# Antibody Fv substitutions against a DUF5655 domain-containing protein

The target is a DUF5655 domain-containing protein from Mycobacteriaceae.

Target sequence: MTVVDDWQRTCSEFRIEEIWTGVFASGFGEVGDGRSFSFHTEQHRLVVDIYRPRLAGPVPHDEDVVARGSRHLFEIDVTDERSLAAAVRDVVSGLTR

Starting Fv (chains H: and L:, numbered sequentially; target residues carry no prefix): VH: QVQLVQSGAEVKKPGSSVKVSCKASGGTSPFQVFSWVRQAPGQGLEWMGWILEYDGRRNYAQKFQGRVIITADESSNTAYMELNSLKSEDTAVYYCAKEEDDEDGDWVPLYLLDLSIWGQGTMVTVSS VL: DIVLTQTPLSLPVSLGDQASISCRSSQSVLENGWNTNIHWYLQKPGQSPKLLIYKVSNRASGVPDRFSGSGSGTDFTLKISRVEAEDLGVYFCSQTDEYLRITFGAGTKLELK

Co-folded model of the target and the binder:
């Protein structure tokens, strides 16, 4: 397969672009395969939305959501950036395989 | 094991509406997606739309836009499909279907929509 | 809208035969999505459809290994290595597009000669 160069540059890594910790944690980032995601806390859950690639505009809309998932916050310290980021990575990984 | 049980058969007159219910048992995920698929006698499968129970987000096939209303009641774990302005060509079996719940998590990969769980079907006959 | 074209529409077989059913999309599924979301269902008379294969080649729970799926781009295939009586019925392929809308192929009836 000769498209490895393009894929590695596009899908090189999962990353969180912005992360806001606290009781009302939120943020967004890139899956690593052209899709983006956002996350926020809601009613003791971490909720993650995955957006389709090639968004029509700069801000994703509800119609752009291609996967959604959540995780209970029971063992997640949302005031700790590493704990929150690890939880976000786990949910994104489950939603994208 | 989740099961989908649908409301009983209905006979309707042209111009009227029908509302079919689909109750899920065994599943507790807040991210359930209920899809509606119909099949006219001797014909293939035709997707009508889906609803994400959690926030009520809906998606309808273009053919049914404006005539179909899909809703869900989280408290009773029941989805509904209402089809308005019925015509004889709307005579069909109407199925609800959903993806299998993830045992360890609460997520729905909307991009897959592999329908592993199906209701028994509801026959709707529109008599002229 | 993506159109799925199944061939053949009717496939007469003898028990023990190998069977092959084609599903061709009007557009590349990869171009309209980031995953290949082709699924296969079997519907026996008087029954609801049952999922056989999801995401091109993954067998659903309880599906025997004589069923296999393959394909890419616009061309997808379901194969049955040795047809049994319980395999008779109508097979449908489906796809999910980038707008999360589903379409089905017209169906292929697998029936005895």
């Amino acid at each position: 397969m000769t498209v490895v160069d393009d894929w590695q540059r596009t899908c090189s890594e999962f990353r969180i672009e912005e992360i806001w910790t606290g009781v009302f944690a939120s943020g967004f980032g890139e899956v690593g395969d052209g899709r983006s995601f956002s996350f926020h806390t809601e009613q003791h859950r971490l909720v993650v939305d995955i957006y389709r690639p090639r968004l029509a505009g700069p801000v994703p809309h509800d119609e752009d959501v291609v996967a959604r998932g959540s995780r209970h916050l029971f063992e997640i310290d949302v005031t700790d950036e590493r704990s929150l980021a690890a939880a976000v990575r786990d949910v994104v990984s489950g939603l994208t395989r | 094991q989740v099961q989908l049980v649908q409301s009983g058969a209905e006979v309707k007159k042209p111009g009227s509406s029908v509302k079919v219910s689909c109750k899920a048992s065994g599943g507790t995920s807040p991210f359930q997606v209920f899809s509606w698929v119909r099949q006219a006698p001797g014909q293939g499968l035709e997707w009508m739309g889906w609803i994400l129970e959690y926030d009520g987000r809906r998606n309808y096939a273009q053919k049914f836009q404006g005539r179909v209303i899909i809703t869900a009641d989280e408290s009773s774990n029941t989805a509904y499909m209402e089809l308005n302005s019925l015509k004889s060509e709307d005579t069909a079996v109407y199925y609800c279907a959903k993806e299998e719940d993830d045992e360890d998590g609460d997520w729905v990969p909307l991009y897959l929509l592999d329908l592993s769980i199906w209701g028994q079907g509801t026959m709707v006959t529109v008599s002229s | 809208d993506i159109v799925l074209t199944q061939t053949p529409l009717s496939l007469p077989v003898s028990l023990g035969d190998q069977a092959s059913i084609s599903c061709r999309s009007s557009q590349s599924v990869l171009e309209n999505g980031w995953n290949t979301n082709i699924h296969w269902y079997l519907q026996k008379p008087g029954q609801s459809p049952k999922l056989l294969i999801y995401k091109v080649s993954n067998r659903a729970s309880g599906v025997p290994d004589r069923f296999s799926g393959s394909g890419s781009g616009t061309d997808f295939t379901l194969k049955i290595s040795r047809v049994e009586a319980e395999d008779l019925g109508v097979y449908f392929c489906s796809q999910t597009d980038e707008y999360l809308r589903i379409t089905f192929g017209a169906g292929t009836k697998l029936e005895l000669k």

All structures and binding effects described here are computed, not measured.

## Round 1: H:P30→I/H:F31→Y

The predicted effect of H:P30→I/H:F31→Y is positive, and the pair becomes the working design. The starting Fv has no reliable pose. Now, in CDR-H1, H:I30 grazes S70, while H:Y31 lies against R68 and G69 and hydrogen-bonds to S70. The added hydroxyl may help anchor the loop on this target strand, though neither substitution is tested alone.

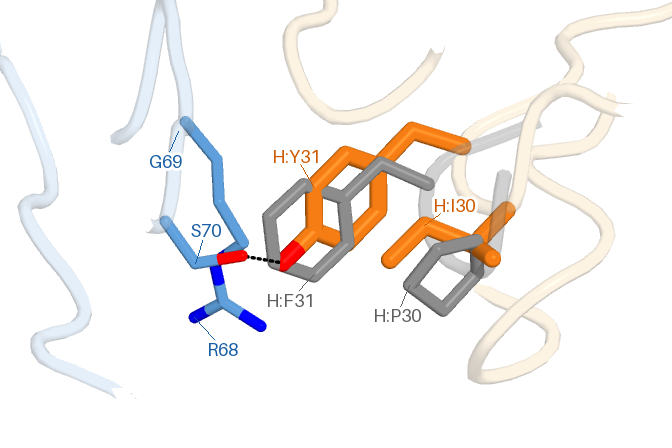
H:P30→I/H:F31→Y near R68, G69 and S70, with old side chains gray, new ones orange and target residues blue. Only one of the repeated predictions is pictured each time, with dashes for its possible hydrogen bonds; some don't hold up in repeat predictions, and the text doesn't count them.

## Round 2: H:R57→A/H:L110→N

H:R57→A/H:L110→N has a strongly negative predicted effect and is discarded. H:R57 in CDR-H2 had hydrogen-bonded to the backbone of D62, E63 and V65, which alanine's side chain cannot do. H:L110 in CDR-H3 had met V66 through both a backbone hydrogen bond and nonpolar contact. The variant cannot be placed reliably, and either substitution could be responsible.

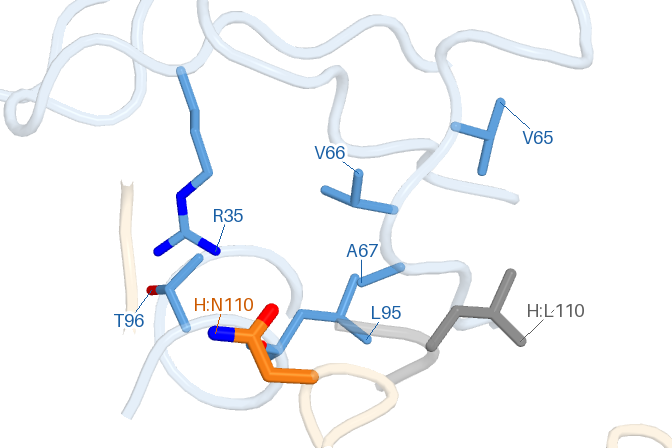
H:L110→N overlaid on the earlier pose, near V65, V66 and A67.

## Round 3: H:L110→K/L:G33→K

For H:L110→K/L:G33→K, the predicted effect is strongly negative. No dependable pose emerges, and the working design stands. Lysine puts a charge where leucine covered hydrophobic V66, a plausible mismatch. However, L:G33 in CDR-L1, which only brushed D33, may also matter for loop shape.

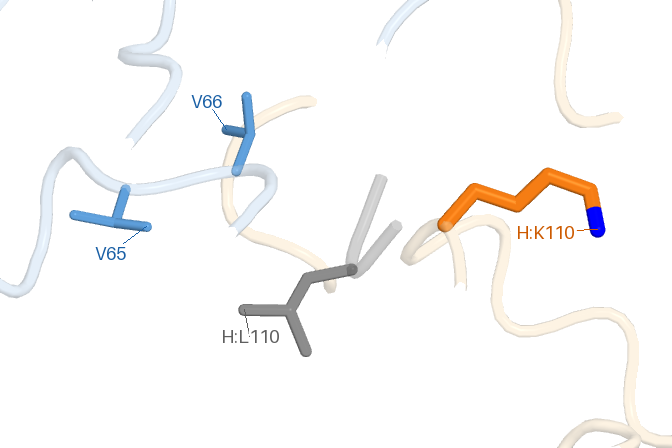
H:L110→K overlaid on the earlier pose, beside V65 and V66.

## Round 4: H:V108→I/L:Y99→D

H:V108→I/L:Y99→D gives a positive predicted effect, and both are carried forward. H:I108 keeps the backbone hydrogen bond to R68 and, one carbon larger, also packs against that residue. In CDR-L3, L:D99 replaces tyrosine's contact with R52 by a salt bridge. Either the closer fit or the charge pairing could explain the gain.

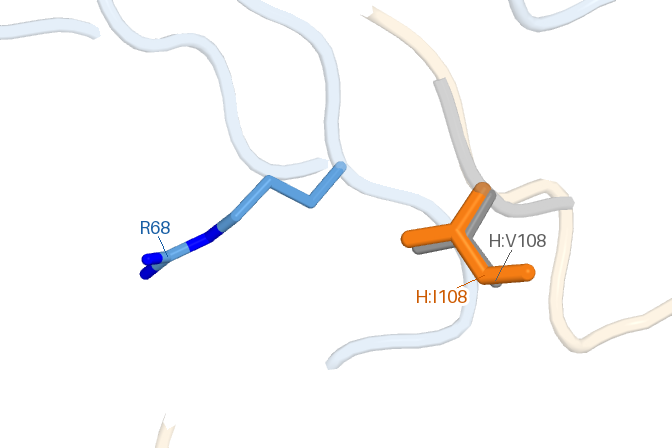
H:V108→I beside R68.

## Round 5: H:W107→L/H:Y111→A

With H:W107→L/H:Y111→A in CDR-H3, the predicted effect is negative, so the pair is set aside. Leucine touches G69, G94 and L95, as tryptophan did. H:A111 retains the backbone bond to V66 but loses the tyrosine's packing on V66 and A67 and its hydrogen bond to the L95 backbone. The contacts point toward the missing tyrosine.

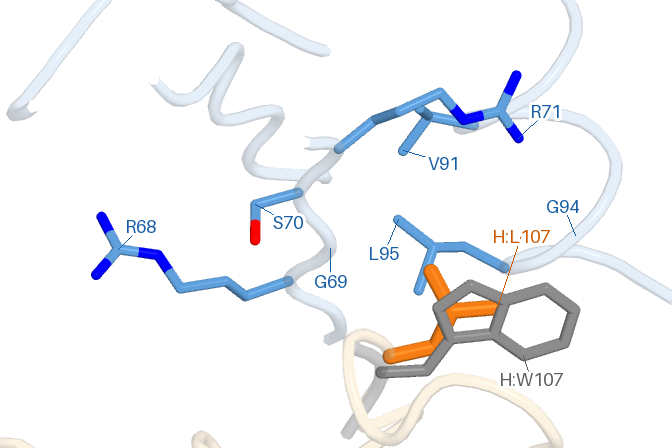
H:W107→L near G69, G94 and L95.

## Round 6: L:N32→S

L:N32→S is predicted to be essentially neutral and is not adopted. The CDR-L1 asparagine only skims R54, and serine makes no consistent target contact, suggesting that this peripheral position contributes little.

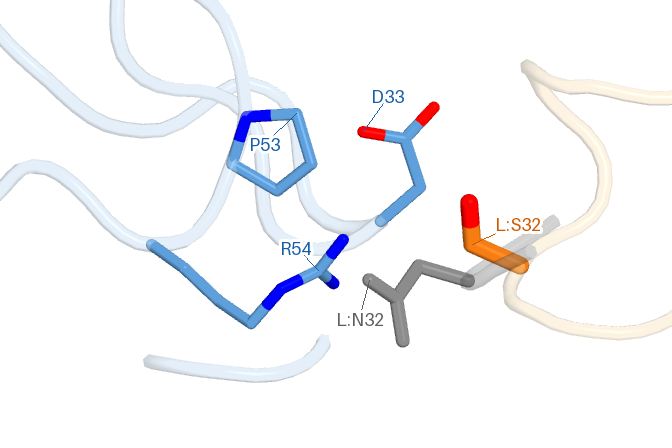
L:N32→S near D33, P53 and R54.

## Round 7: H:Y31→F/H:D106→E

The pair H:Y31→F/H:D106→E has a large negative predicted effect and is dropped. Phenylalanine lacks the hydroxyl that presumably bonds to S70. Glutamate lengthens a CDR-H3 residue that formed a salt bridge with R45 and a backbone bond with S70. Without a reliable pose, their roles cannot be separated.

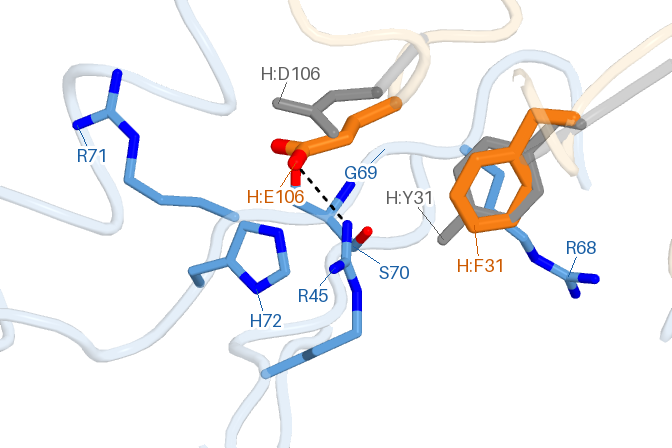
H:Y31→F/H:D106→E near R45, R68, G69 and S70.

## Round 8: H:W107→L

On its own, H:W107→L has a strongly positive predicted effect and enters the working design. Leucine stays against G94 and L95 of the target helix but no longer contacts G69. The contacts do not explain so large a gain; a smaller aliphatic group may simply fit better between helix and strand. This design differs from the round 5 variant only by retaining H:Y111, which assigns that earlier loss to the alanine.

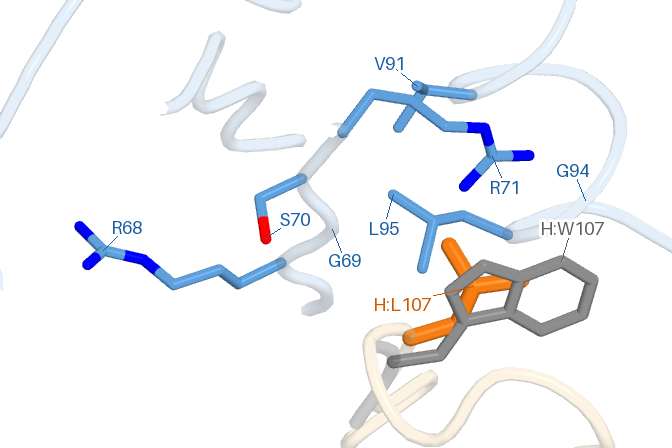
H:W107→L near G69, V91, G94 and L95.

## Round 9: H:D106→E/H:P109→I

H:D106→E/H:P109→I leaves predicted binding about unchanged, and the working design is retained. Glutamate forms salt bridges with both R45 and R71, isoleucine sits more firmly on A67 and L95 than proline did, and H:Y111 gains a hydrogen bond to R35. Against this, H:L107 loses G94, H:I108 loses its R68 packing, and H:Y111 loses its backbone bond to V66. The changes may cancel. Glutamate is tolerated in this setting, which casts suspicion on H:Y31→F in round 7.

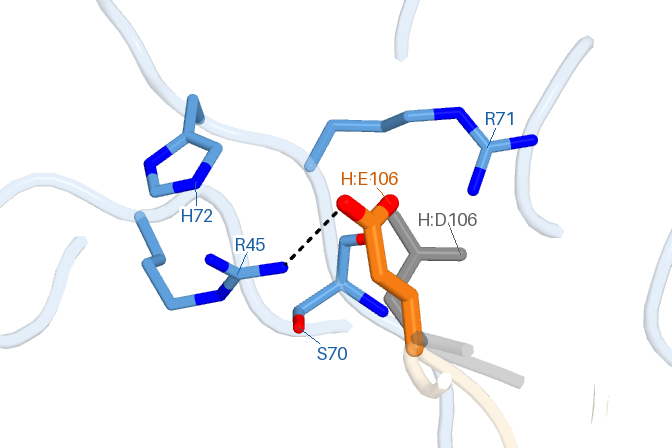
H:D106→E near R45, S70 and R71.

## Round 10: H:D106→W

The predicted effect of H:D106→W is strongly negative, and aspartate stays. Tryptophan keeps the backbone bond to S70 and rests on R45, but cannot form the salt bridge. H:Y54 also loses its hydrogen bond to R68. This arginine-rich patch appears to prefer an acid to aromatic bulk.

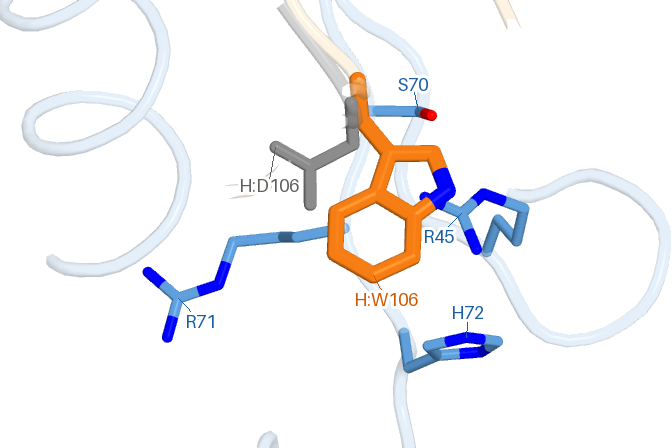
H:D106→W near R45, S70 and R71.

## Round 11: H:L112→I/L:W34→H

H:L112→I/L:W34→H produces a large negative predicted effect and is not kept. Neither residue at H:112 contacts the target consistently. L:W34 in CDR-L1 spans R35, P53 and V66, whereas the smaller histidine holds none of them, and H:D106 also stops packing on S70. Losing the indole surface is the likelier cause, although H:I112 could alter the CDR-H3 conformation.

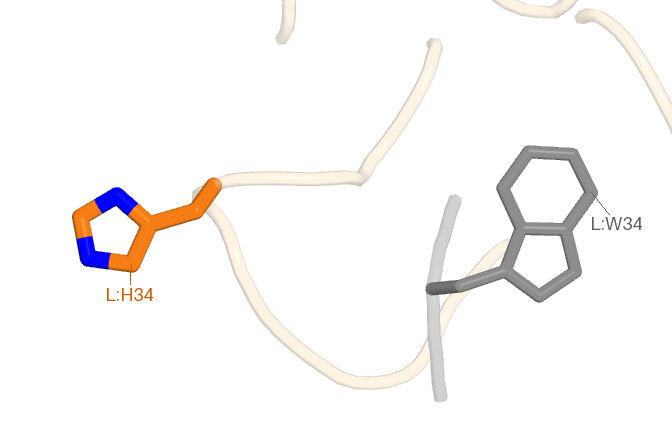
L:W34→H with the earlier binder overlaid on the new pose and no target residue near enough to draw.

## Round 12: H:L107→T/H:Y111→A

For H:L107→T/H:Y111→A, the prediction is a strongly negative effect, leaving the working design in place. Threonine touches G69 and L95 instead of G94 and L95, bringing a polar group to a nonpolar patch. Alanine again keeps only the backbone bond to V66. Its known cost could account for much of the decline, so threonine's share is uncertain.

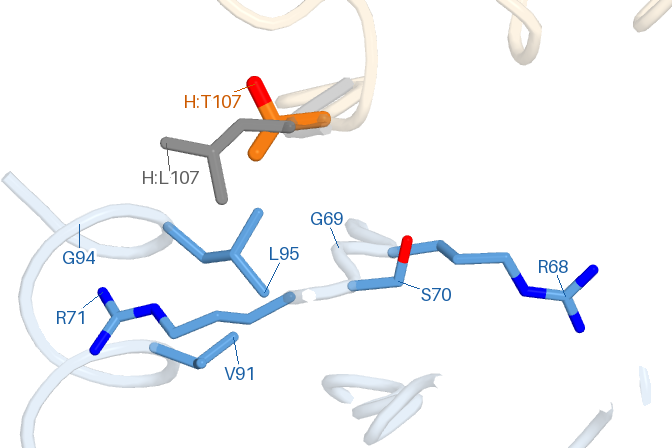
H:L107→T near G69, G94 and L95.

## Round 13: H:I108→V/L:W34→G

Combining H:I108→V/L:W34→G has a strongly negative predicted effect, and neither is retained. Valine here preserves both the backbone bond and the packing with R68. Glycine gives up the tryptophan's contacts with R35, P53 and V66, and the H:Y54 bond to R68 disappears. As in round 11, the evidence implicates the loss of L:W34 without isolating it.

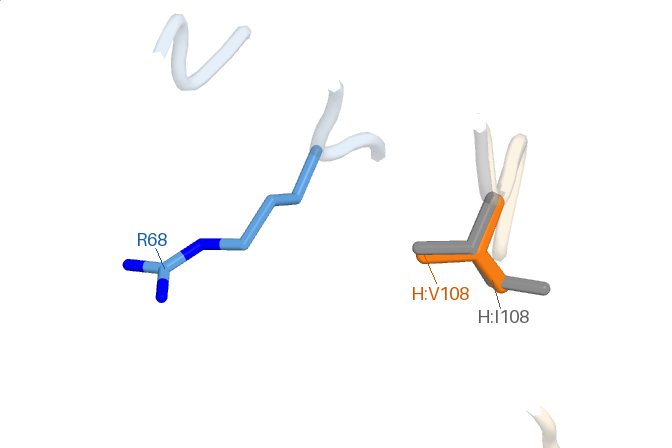
H:I108→V beside R68.

## Round 14: H:D106→M/H:Y111→L

The predicted effect of H:D106→M/H:Y111→L is strongly negative; the variant has no trustworthy pose and is discarded. Methionine removes the charge that paired with R45. Leucine remains hydrophobic but has neither a ring to lay on V66 and A67 nor a hydroxyl for the L95 backbone. Both losses may contribute.

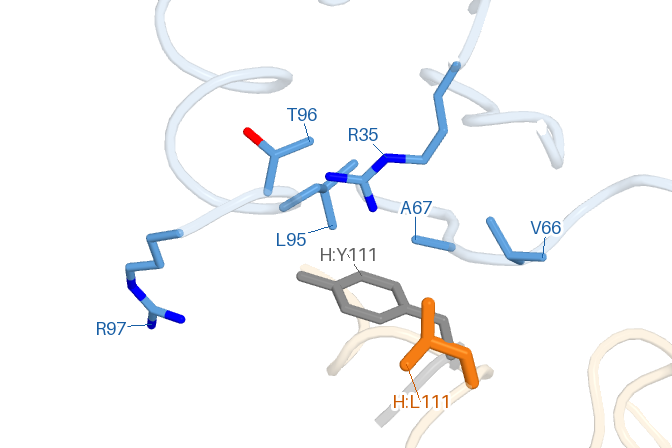
H:Y111→L near V66, A67 and L95.

## Round 15: H:Y111→K

H:Y111→K alone gives a large negative predicted effect, so tyrosine remains. The complex is no longer modelled reliably. A flexible, charged chain is probably a poor replacement for the ring against V66 and A67, and nearby R35 and R97 might repel it.

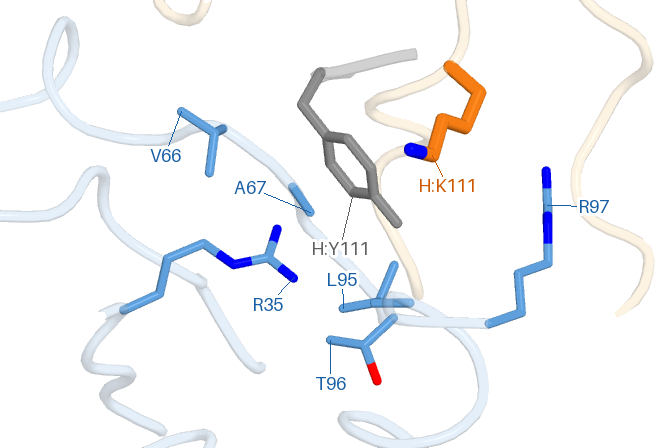
H:Y111→K overlaid on the earlier pose, near R35, V66, A67, L95 and R97.

## Round 16: H:Y31→R/H:L107→Y

With H:Y31→R/H:L107→Y, the predicted effect is strongly negative, and the working design is unchanged. H:R31 only grazes S70, giving up the hydrogen bond and the contacts with G69 and the like-charged R68. H:Y107 adds V91 to the G94 and L95 contacts, but restores aromatic bulk where leucine outperformed tryptophan. R68 also loses its H:Y54 bond and H:I108 packing. Either substitution could disturb the fit.

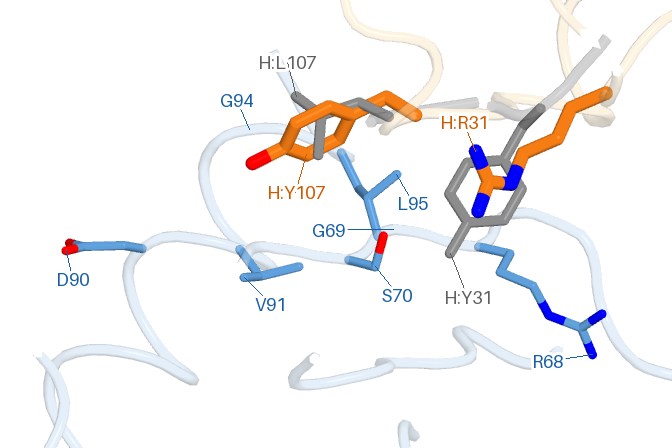
H:Y31→R/H:L107→Y near R68, S70, V91, G94 and L95.

## Round 17: H:Y31→Q/H:P109→E

H:Y31→Q/H:P109→E has a strongly negative predicted effect and is not adopted. Glutamine touches R68 but not G69 or S70, and glutamate presses a charge against nonpolar A67 and L95. H:D55 gains a salt bridge with R68 and L:N32 contacts P53. These apparently fail to offset the losses, which include the H:Y54 bond to R68 and H:Y111's backbone bond to V66 and contact with A67.

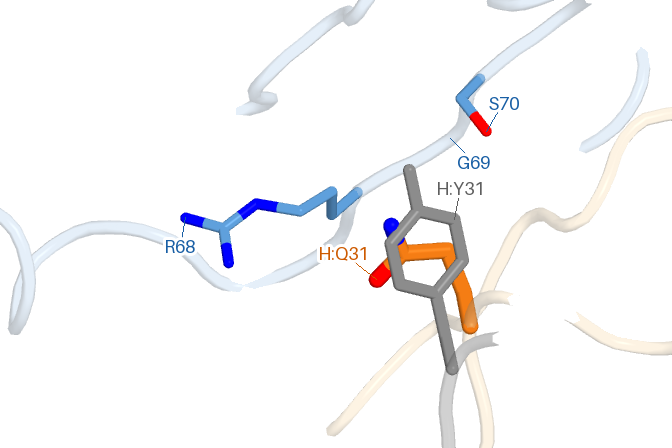
H:Y31→Q near R68, G69 and S70.

## Final design and target preferences

The best design, reached in round 8, carries H:P30→I/H:F31→Y/H:W107→L/H:V108→I/L:Y99→D. Its interface is modelled with confidence, and its predicted binding is far better than that of the starting Fv.

Final sequence: VH: QVQLVQSGAEVKKPGSSVKVSCKASGGTSIYQVFSWVRQAPGQGLEWMGWILEYDGRRNYAQKFQGRVIITADESSNTAYMELNSLKSEDTAVYYCAKEEDDEDGDLIPLYLLDLSIWGQGTMVTVSS VL: DIVLTQTPLSLPVSLGDQASISCRSSQSVLENGWNTNIHWYLQKPGQSPKLLIYKVSNRASGVPDRFSGSGSGTDFTLKISRVEAEDLGVYFCSQTDEDLRITFGAGTKLELK

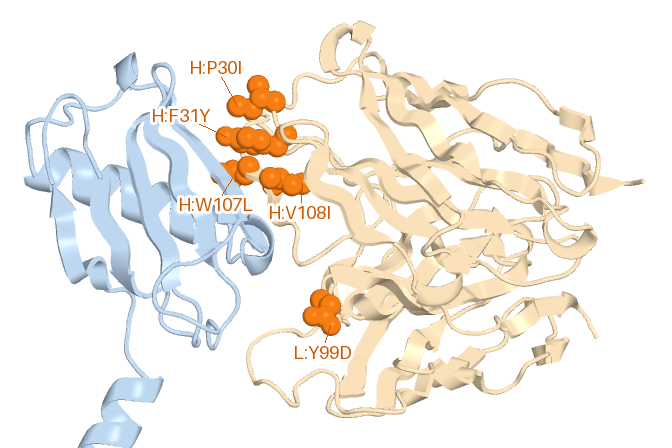
The final complex, with the target pale blue, the binder pale orange and side chains differing from the start as orange spheres.

The predictions favor a CDR-H3 that follows the target's V66–S70 strand, making backbone hydrogen bonds from H:106, H:108, H:110 and H:111. The clearest side-chain preferences, each supported by a single substitution, are an acid at H:106 facing R45, leucine rather than tryptophan at H:107 against G94 and L95, and tyrosine at H:111 covering V66 and A67 while bonding to the L95 backbone.

Paired substitutions suggest keeping tyrosine at H:31 for R68–S70, aliphatic residues at H:108 and H:110, arginine at H:57 for the D62, E63 and V65 backbone, tryptophan at L:34 across R35, P53 and V66, and aspartate at L:99 opposite R52.

The predictions disfavor losing the acid at H:106 or the tyrosine at H:111 and, less certainly, shrinking L:W34 or placing polar or charged side chains at H:109 and H:110, against the nonpolar V66, A67 and L95 surface.